The target was a putative pre-16S rRNA nuclease from Hymenobacter.

Target sequence: MGRILAIDYGNKRVGLAVTDPMCMIASPLETIHSQDLVAYVLAYHQREPLRAVVVGMPRTLLNEPTDVTSAVVGLLRRLRRELPELPVHELDERFTSRMAHATMLAGGLGQKARRDKATVDRISAAIILQSFLESPTGHQLLAIG

Starting minibinder sequence: MTMEEVYEEMKRLAREHGDGAGAFRELEENYRAVKRYERNGVPETSPDYGYHFRRFYLYAQIMLILVKN

Here is the predicted structure of the unmutated complex.
């Protein structure tokens, strides 16, 4: 048993989401500064055991790396070094953040929500996490227990 | 809270604050799918049931975040 944490990585802001311990429901968690991310994950794992981490991997629609790709690769390396027992999965973000953004813009949100980038980041991370849970890898992880 | 109680609360919030950038439309669509499966005897362990169940709660949480205060 353990939660799954999803990370929507950005150069300065990182959106976070987690599941419940039974991995039934993805929930937005927090937005933090990217420099604090590894320490945050280590502290969170000690307090609320994780069974996996999912990192959104940014790509263009032509499946090419973006400017942030090297930072994500570095993040993955650090997480795997600091928490070698904790699986770290990558999820292709090409379509997931668009749904969160379109939802925010299309529905005529209150001005506060549209201007609050931290809220958008948390929602994006929750959508990444939901997409992972629905993926073949996510289903296999949950079936093994 | 039951799924029905959550749905009724989300409906109330949508009337008062708007549909949460389409979040209410999404949660309602998934709610209706789950209720259709229940009516047709589809078990809760079915992948199709689980898909719509999880999306309902995801968009309900998004709705709460977007319309809070």

All structures and effects on binding described here were computed rather than measured.

## Step 1: L58V

L58V was predicted to be strongly deleterious relative to the starting design. In helix 3 of the binder, L58 had rested against target A126 and Q130, whereas the valine variant could not be placed reliably. The shorter, branched side chain probably failed to reach this surface, and the starting design remained the incumbent.

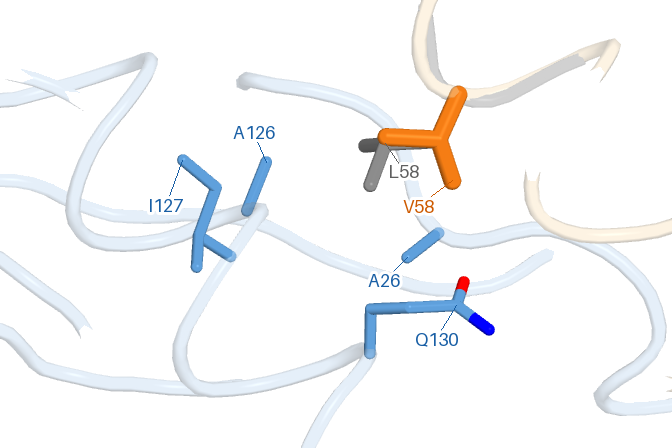
L58V overlaid on the earlier pose, with the old side chain in gray, the new one in orange, and target A26, A126, I127 and Q130 in blue. Each close-up shows one of several predicted models, with close polar atoms joined by dashes; the text goes by what most predictions agree on, which may be fewer bonds.

## Step 2: I65E

With I65E, predicted affinity increased greatly. Glutamate preserved the contacts of this helix 3 position with target P28 and I123, and added both packing and a salt bridge with target R122. Pairing with that positive charge plausibly outweighed the loss of a hydrogen bond between binder Q61 and the target A26 backbone. I65E was carried forward.

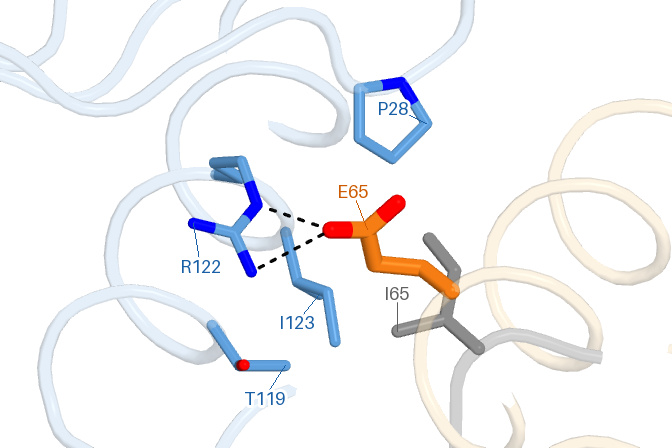
I65E beside target P28, T119, R122 and I123.

## Step 3: R54V/E65A

R54V/E65A came out far behind the incumbent in the prediction and was rejected. In helix 3, R54 had lain against target M24 and E65 had paired with target R122; without them, no dependable binding mode emerged. Either substitution, or both, could have been responsible.

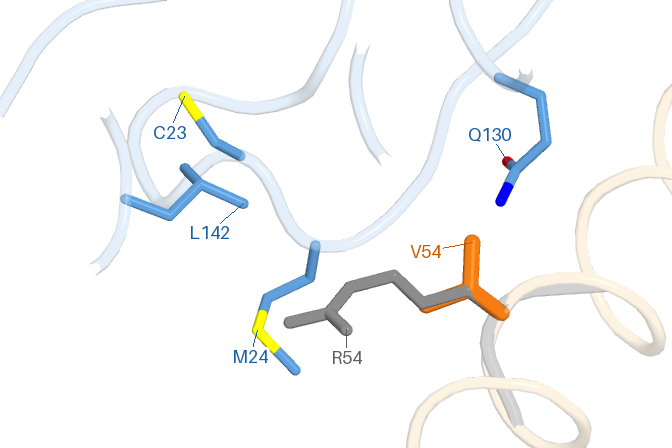
R54V superimposed on the earlier pose, near target C23, M24, Q130 and L142.

## Step 4: R54L

R54L underperformed severely in silico and was discarded. Although E65 was intact, replacing the arginine that met target M24 left the binder's placement uncertain. Leucine is ordinarily a good neighbour for methionine, which suggested that arginine's length or polar tip supplied something beyond hydrophobic contact.

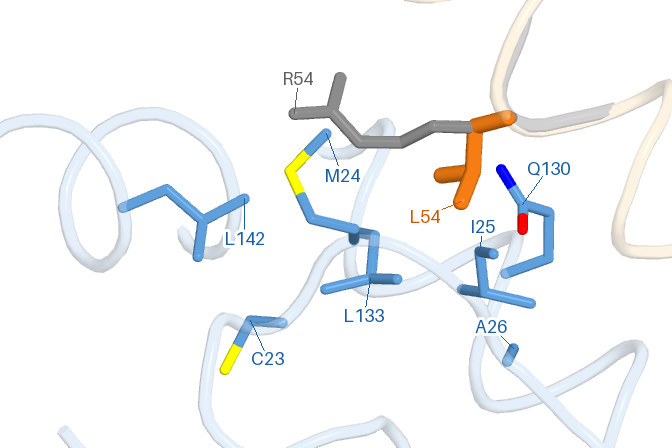
R54L on the earlier pose, with target residues including C23, M24, I25 and L133.

## Step 5: R55N

R55N was expected to hurt binding substantially, so the incumbent stood. This helix 3 position exchanged a salt bridge with target E134 for a hydrogen bond to target R98. The binder also shifted, and its R54 lost contact with target M24. A short, neutral amide apparently could not anchor the helix as the charge pair had.

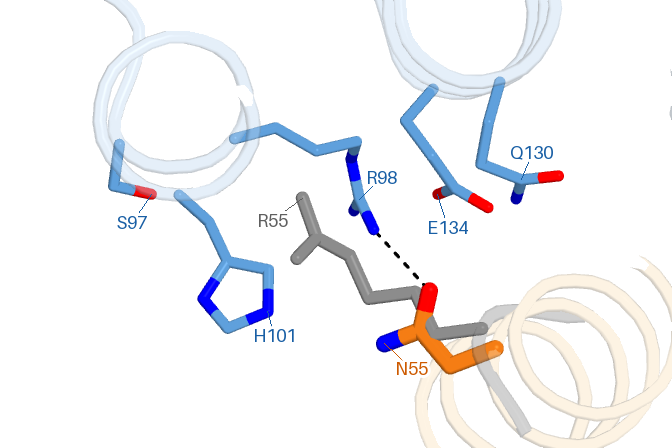
R55N among target S97, R98, H101, Q130 and E134.

## Step 6: G18P/Q61N

G18P/Q61N outperformed the incumbent in silico, and both substitutions were retained. In helix 3, N61 kept glutamine's contact with target S27 while adding hydrogen bonds to S27 and the target A26 backbone. In helix 2, G18 had grazed target G108, L109 and G110, but proline made no persistent contact.

The binder repositioned, bringing its D19 against target A113, with a hydrogen bond to that backbone, and its R54 against target I25. The shorter amide may have suited the target strand better, although neither substitution was tested alone.

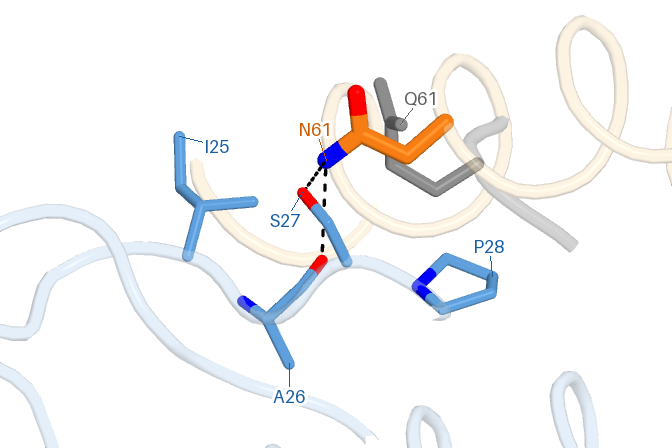
Q61N alongside target I25, A26, S27 and P28.

## Step 7: G22H/Y59L

Predicted affinity decreased with G22H/Y59L, and the pair was dropped. In helix 2, G22 had only brushed target L105 and G108, whereas histidine settled against target G107 and G108. In helix 3, Y59L moved a contact from target L105 to M104, and binder E65 regained contact with target I123. These changes neither explained the decline nor singled out one substitution.

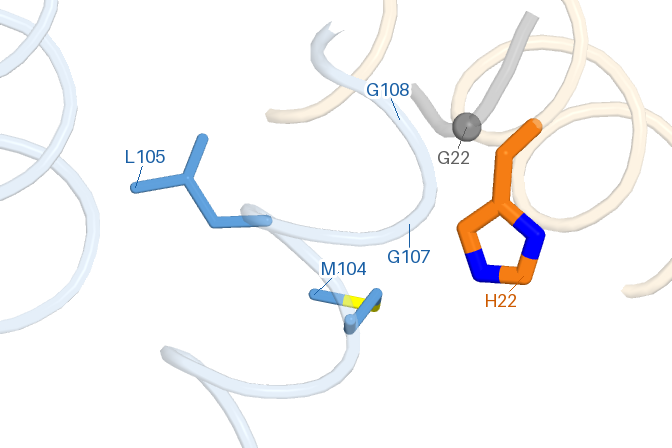
G22H next to target M104, L105, G107 and G108.

## Step 8: L58E

The prediction put L58E far behind the incumbent, which was kept. Leucine had nestled against target A26, A126 and Q130, but glutamate yielded no reliable complex. Burying a carboxylate at this largely nonpolar site was probably costly.

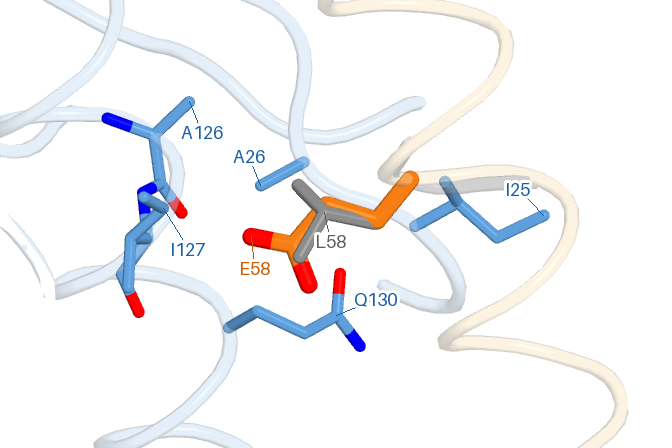
L58E overlaid on the earlier pose, with target I25, A26, A126, I127 and Q130.

## Step 9: E65W

E65W was predicted to be highly deleterious and was not adopted. Tryptophan still touched target P28 and R122 but could not form the salt bridge. Binder I62 traded target I127 for P28, and binder D19 lost its hydrogen bond to target A113. Together with step 2, this suggested that negative charge mattered more than bulk at position 65.

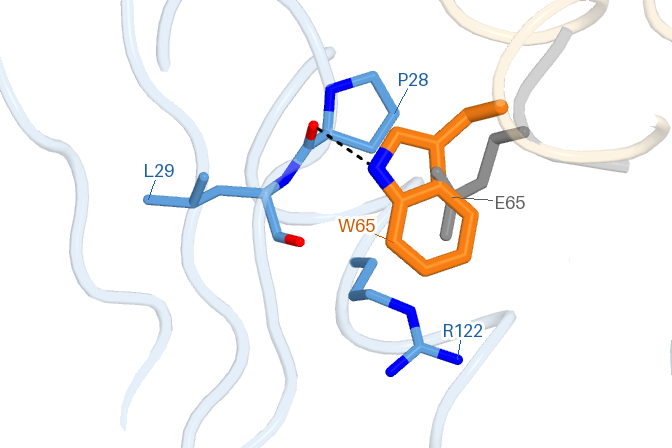
E65W beside target P28, L29 and R122.

## Step 10: N69L

N69L underperformed in silico and was set aside. At the binder's C-terminus, asparagine had made only glancing contact with target D116 and T119. Leucine lay against target K112, A113 and D116 and formed a backbone hydrogen bond to K112. The added contacts did not account for the poorer outcome.

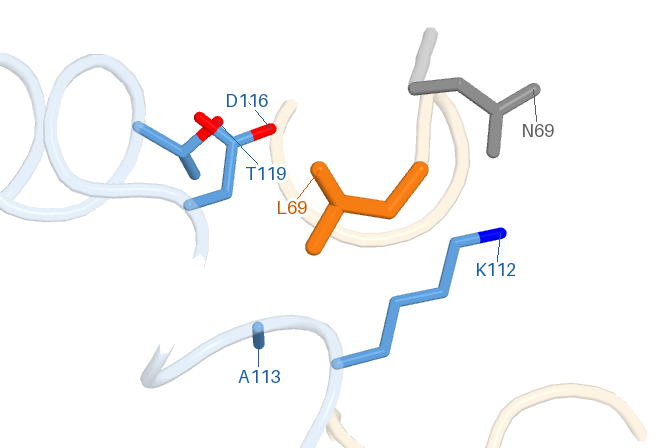
N69L with target K112, A113, D116 and T119.

## Step 11: D19G

D19G was predicted to be roughly neutral, leaving the incumbent in place. The helix 2 aspartate had contacted target G110 and A113 and hydrogen-bonded to the latter's backbone, while glycine merely skimmed target L105, G108 and L109. Binder I62 exchanged target I127 for L105, and binder L66 reached target A106. Either the aspartate contributed little in this pose, or the repacking compensated.

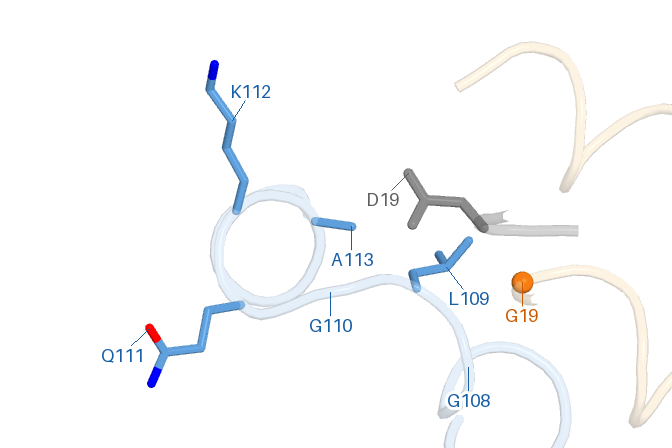
D19G near the target segment from G108 to A113.

## Step 12: G50I

G50I came out ahead in the prediction and was carried forward. Glycine had made no lasting target contact from this helix 3 position, whereas isoleucine reached target M24. As the binder shifted, its F53 also met M24 and its E26 met target M104. Binder D19 left target A113 for a salt bridge with R115, and binder R54 lost contact with target I25. The benefit may have come from better hydrophobic cover of M24, from this rearrangement, or from replacing a flexible glycine within a helix.

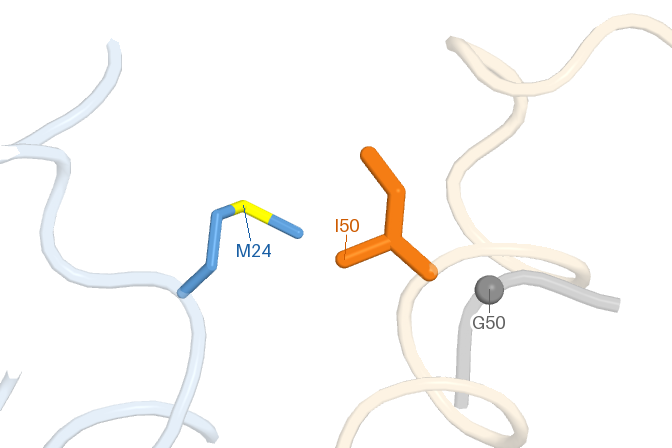
G50I beside target M24.

## Step 13: L58E

Applied to the new incumbent, L58E again sharply decreased predicted affinity and was rejected. Leucine had still contacted target A126 and Q130, and the glutamate variant again lacked a dependable placement. The shifted interface seemed no more tolerant of charge here.

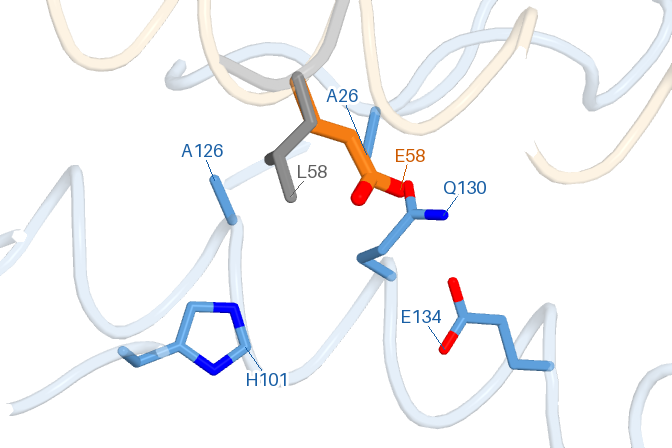
L58E superimposed on the earlier pose, near target A26, H101, A126, Q130 and E134.

## Step 14: L58Q

L58Q was expected to hurt binding severely and was discarded. With glutamine replacing the leucine against target A126 and Q130, no convincing complex was obtained. Since glutamine is uncharged, and nonpolar valine had also fared poorly, the site appeared to require both hydrophobicity and leucine's reach or shape.

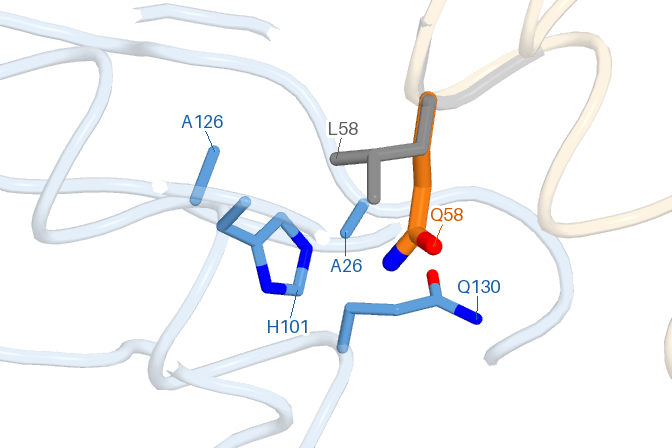
L58Q on the earlier pose, with target A26, H101, A126 and Q130.

## Step 15: R54D/R55K

R54D/R55K greatly underperformed the incumbent in silico and was dropped. Binder R54 had hydrogen-bonded to the backbones of target C23 and M24 while resting against M24 and L133, and binder R55 had paired with target E134. The variant could not be positioned with confidence. Aspartate lacks arginine's reach and hydrogen-bond donors, making it a plausible cause, but the charge-conserving R55K was not assessed separately.

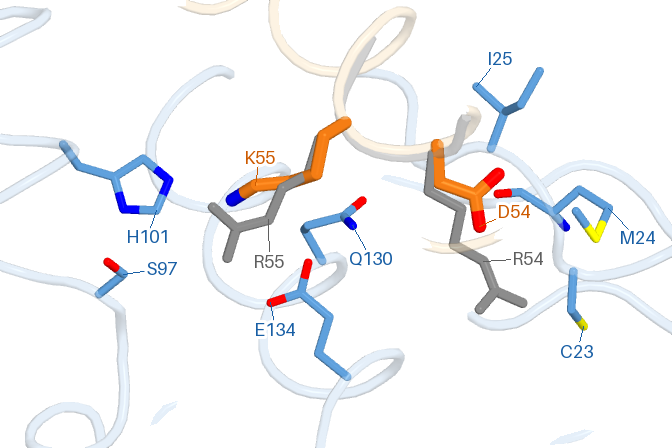
R54D/R55K overlaid on the earlier pose, with target residues including C23, M24, Q130 and E134.

## Step 16: R54L

R54L was again predicted to be strongly deleterious, and the incumbent was retained. Leucine's side chain could not reproduce arginine's hydrogen bonds to the target C23 and M24 backbones, and the binding mode became uncertain. Because R54L had also hurt in step 4, before those bonds appeared, arginine's length or charge probably contributed too.

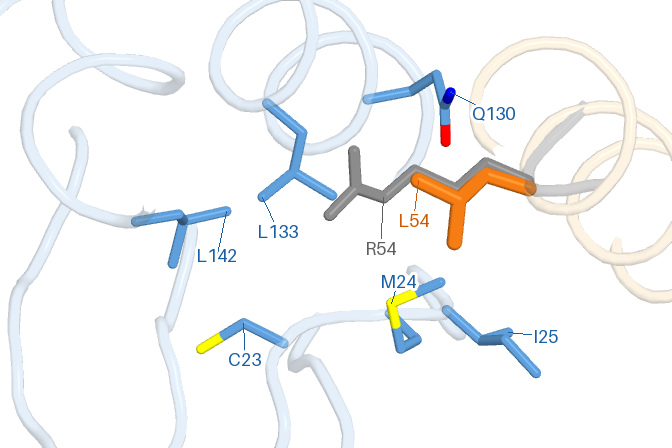
R54L superimposed on the earlier pose, near target C23, M24, I25, Q130, L133 and L142.

## The resulting design

The best design overall carried G18P/G50I/Q61N/I65E. It far outperformed the starting design in silico, and its interface was modelled with confidence.

Final sequence: MTMEEVYEEMKRLAREHPDGAGAFRELEENYRAVKRYERNGVPETSPDYIYHFRRFYLYANIMLELVKN

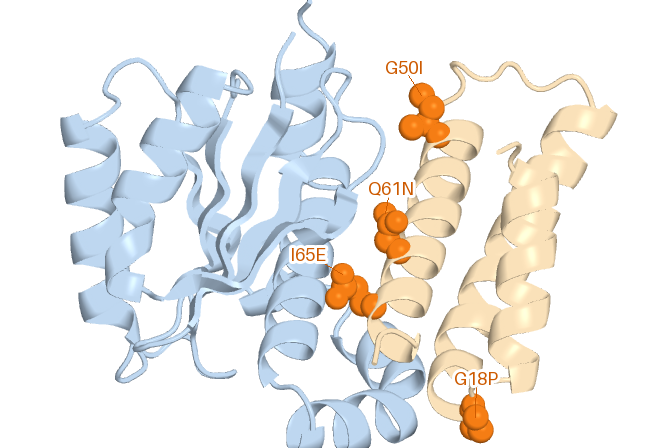
The whole final complex, with the target in pale blue, the binder in pale orange and the side chains that differ from the start as orange spheres.

The predictions favored an interface carried by binder helix 3. Its nonpolar core placed L58 against target A126 and Q130, accompanied by I62 and L66, which were never varied, against target I123. Complementary charges flanked this core, with binder R55 facing target E134 and binder E65 facing target R122. The target loop around M24 was best served by arginine at binder position 54 and a hydrophobic isoleucine at 50. A short amide at 61 suited target A26 and S27, although it was only tested together with G18P.

The predictions disfavored shorter or polar side chains at binder position 58, replacement of arginine at 54, and loss of charge at 55 or 65. N69L and the G22H/Y59L pair were also unfavorable despite adding contacts, so matching the target's local chemistry appeared to matter more than enlarging the interface.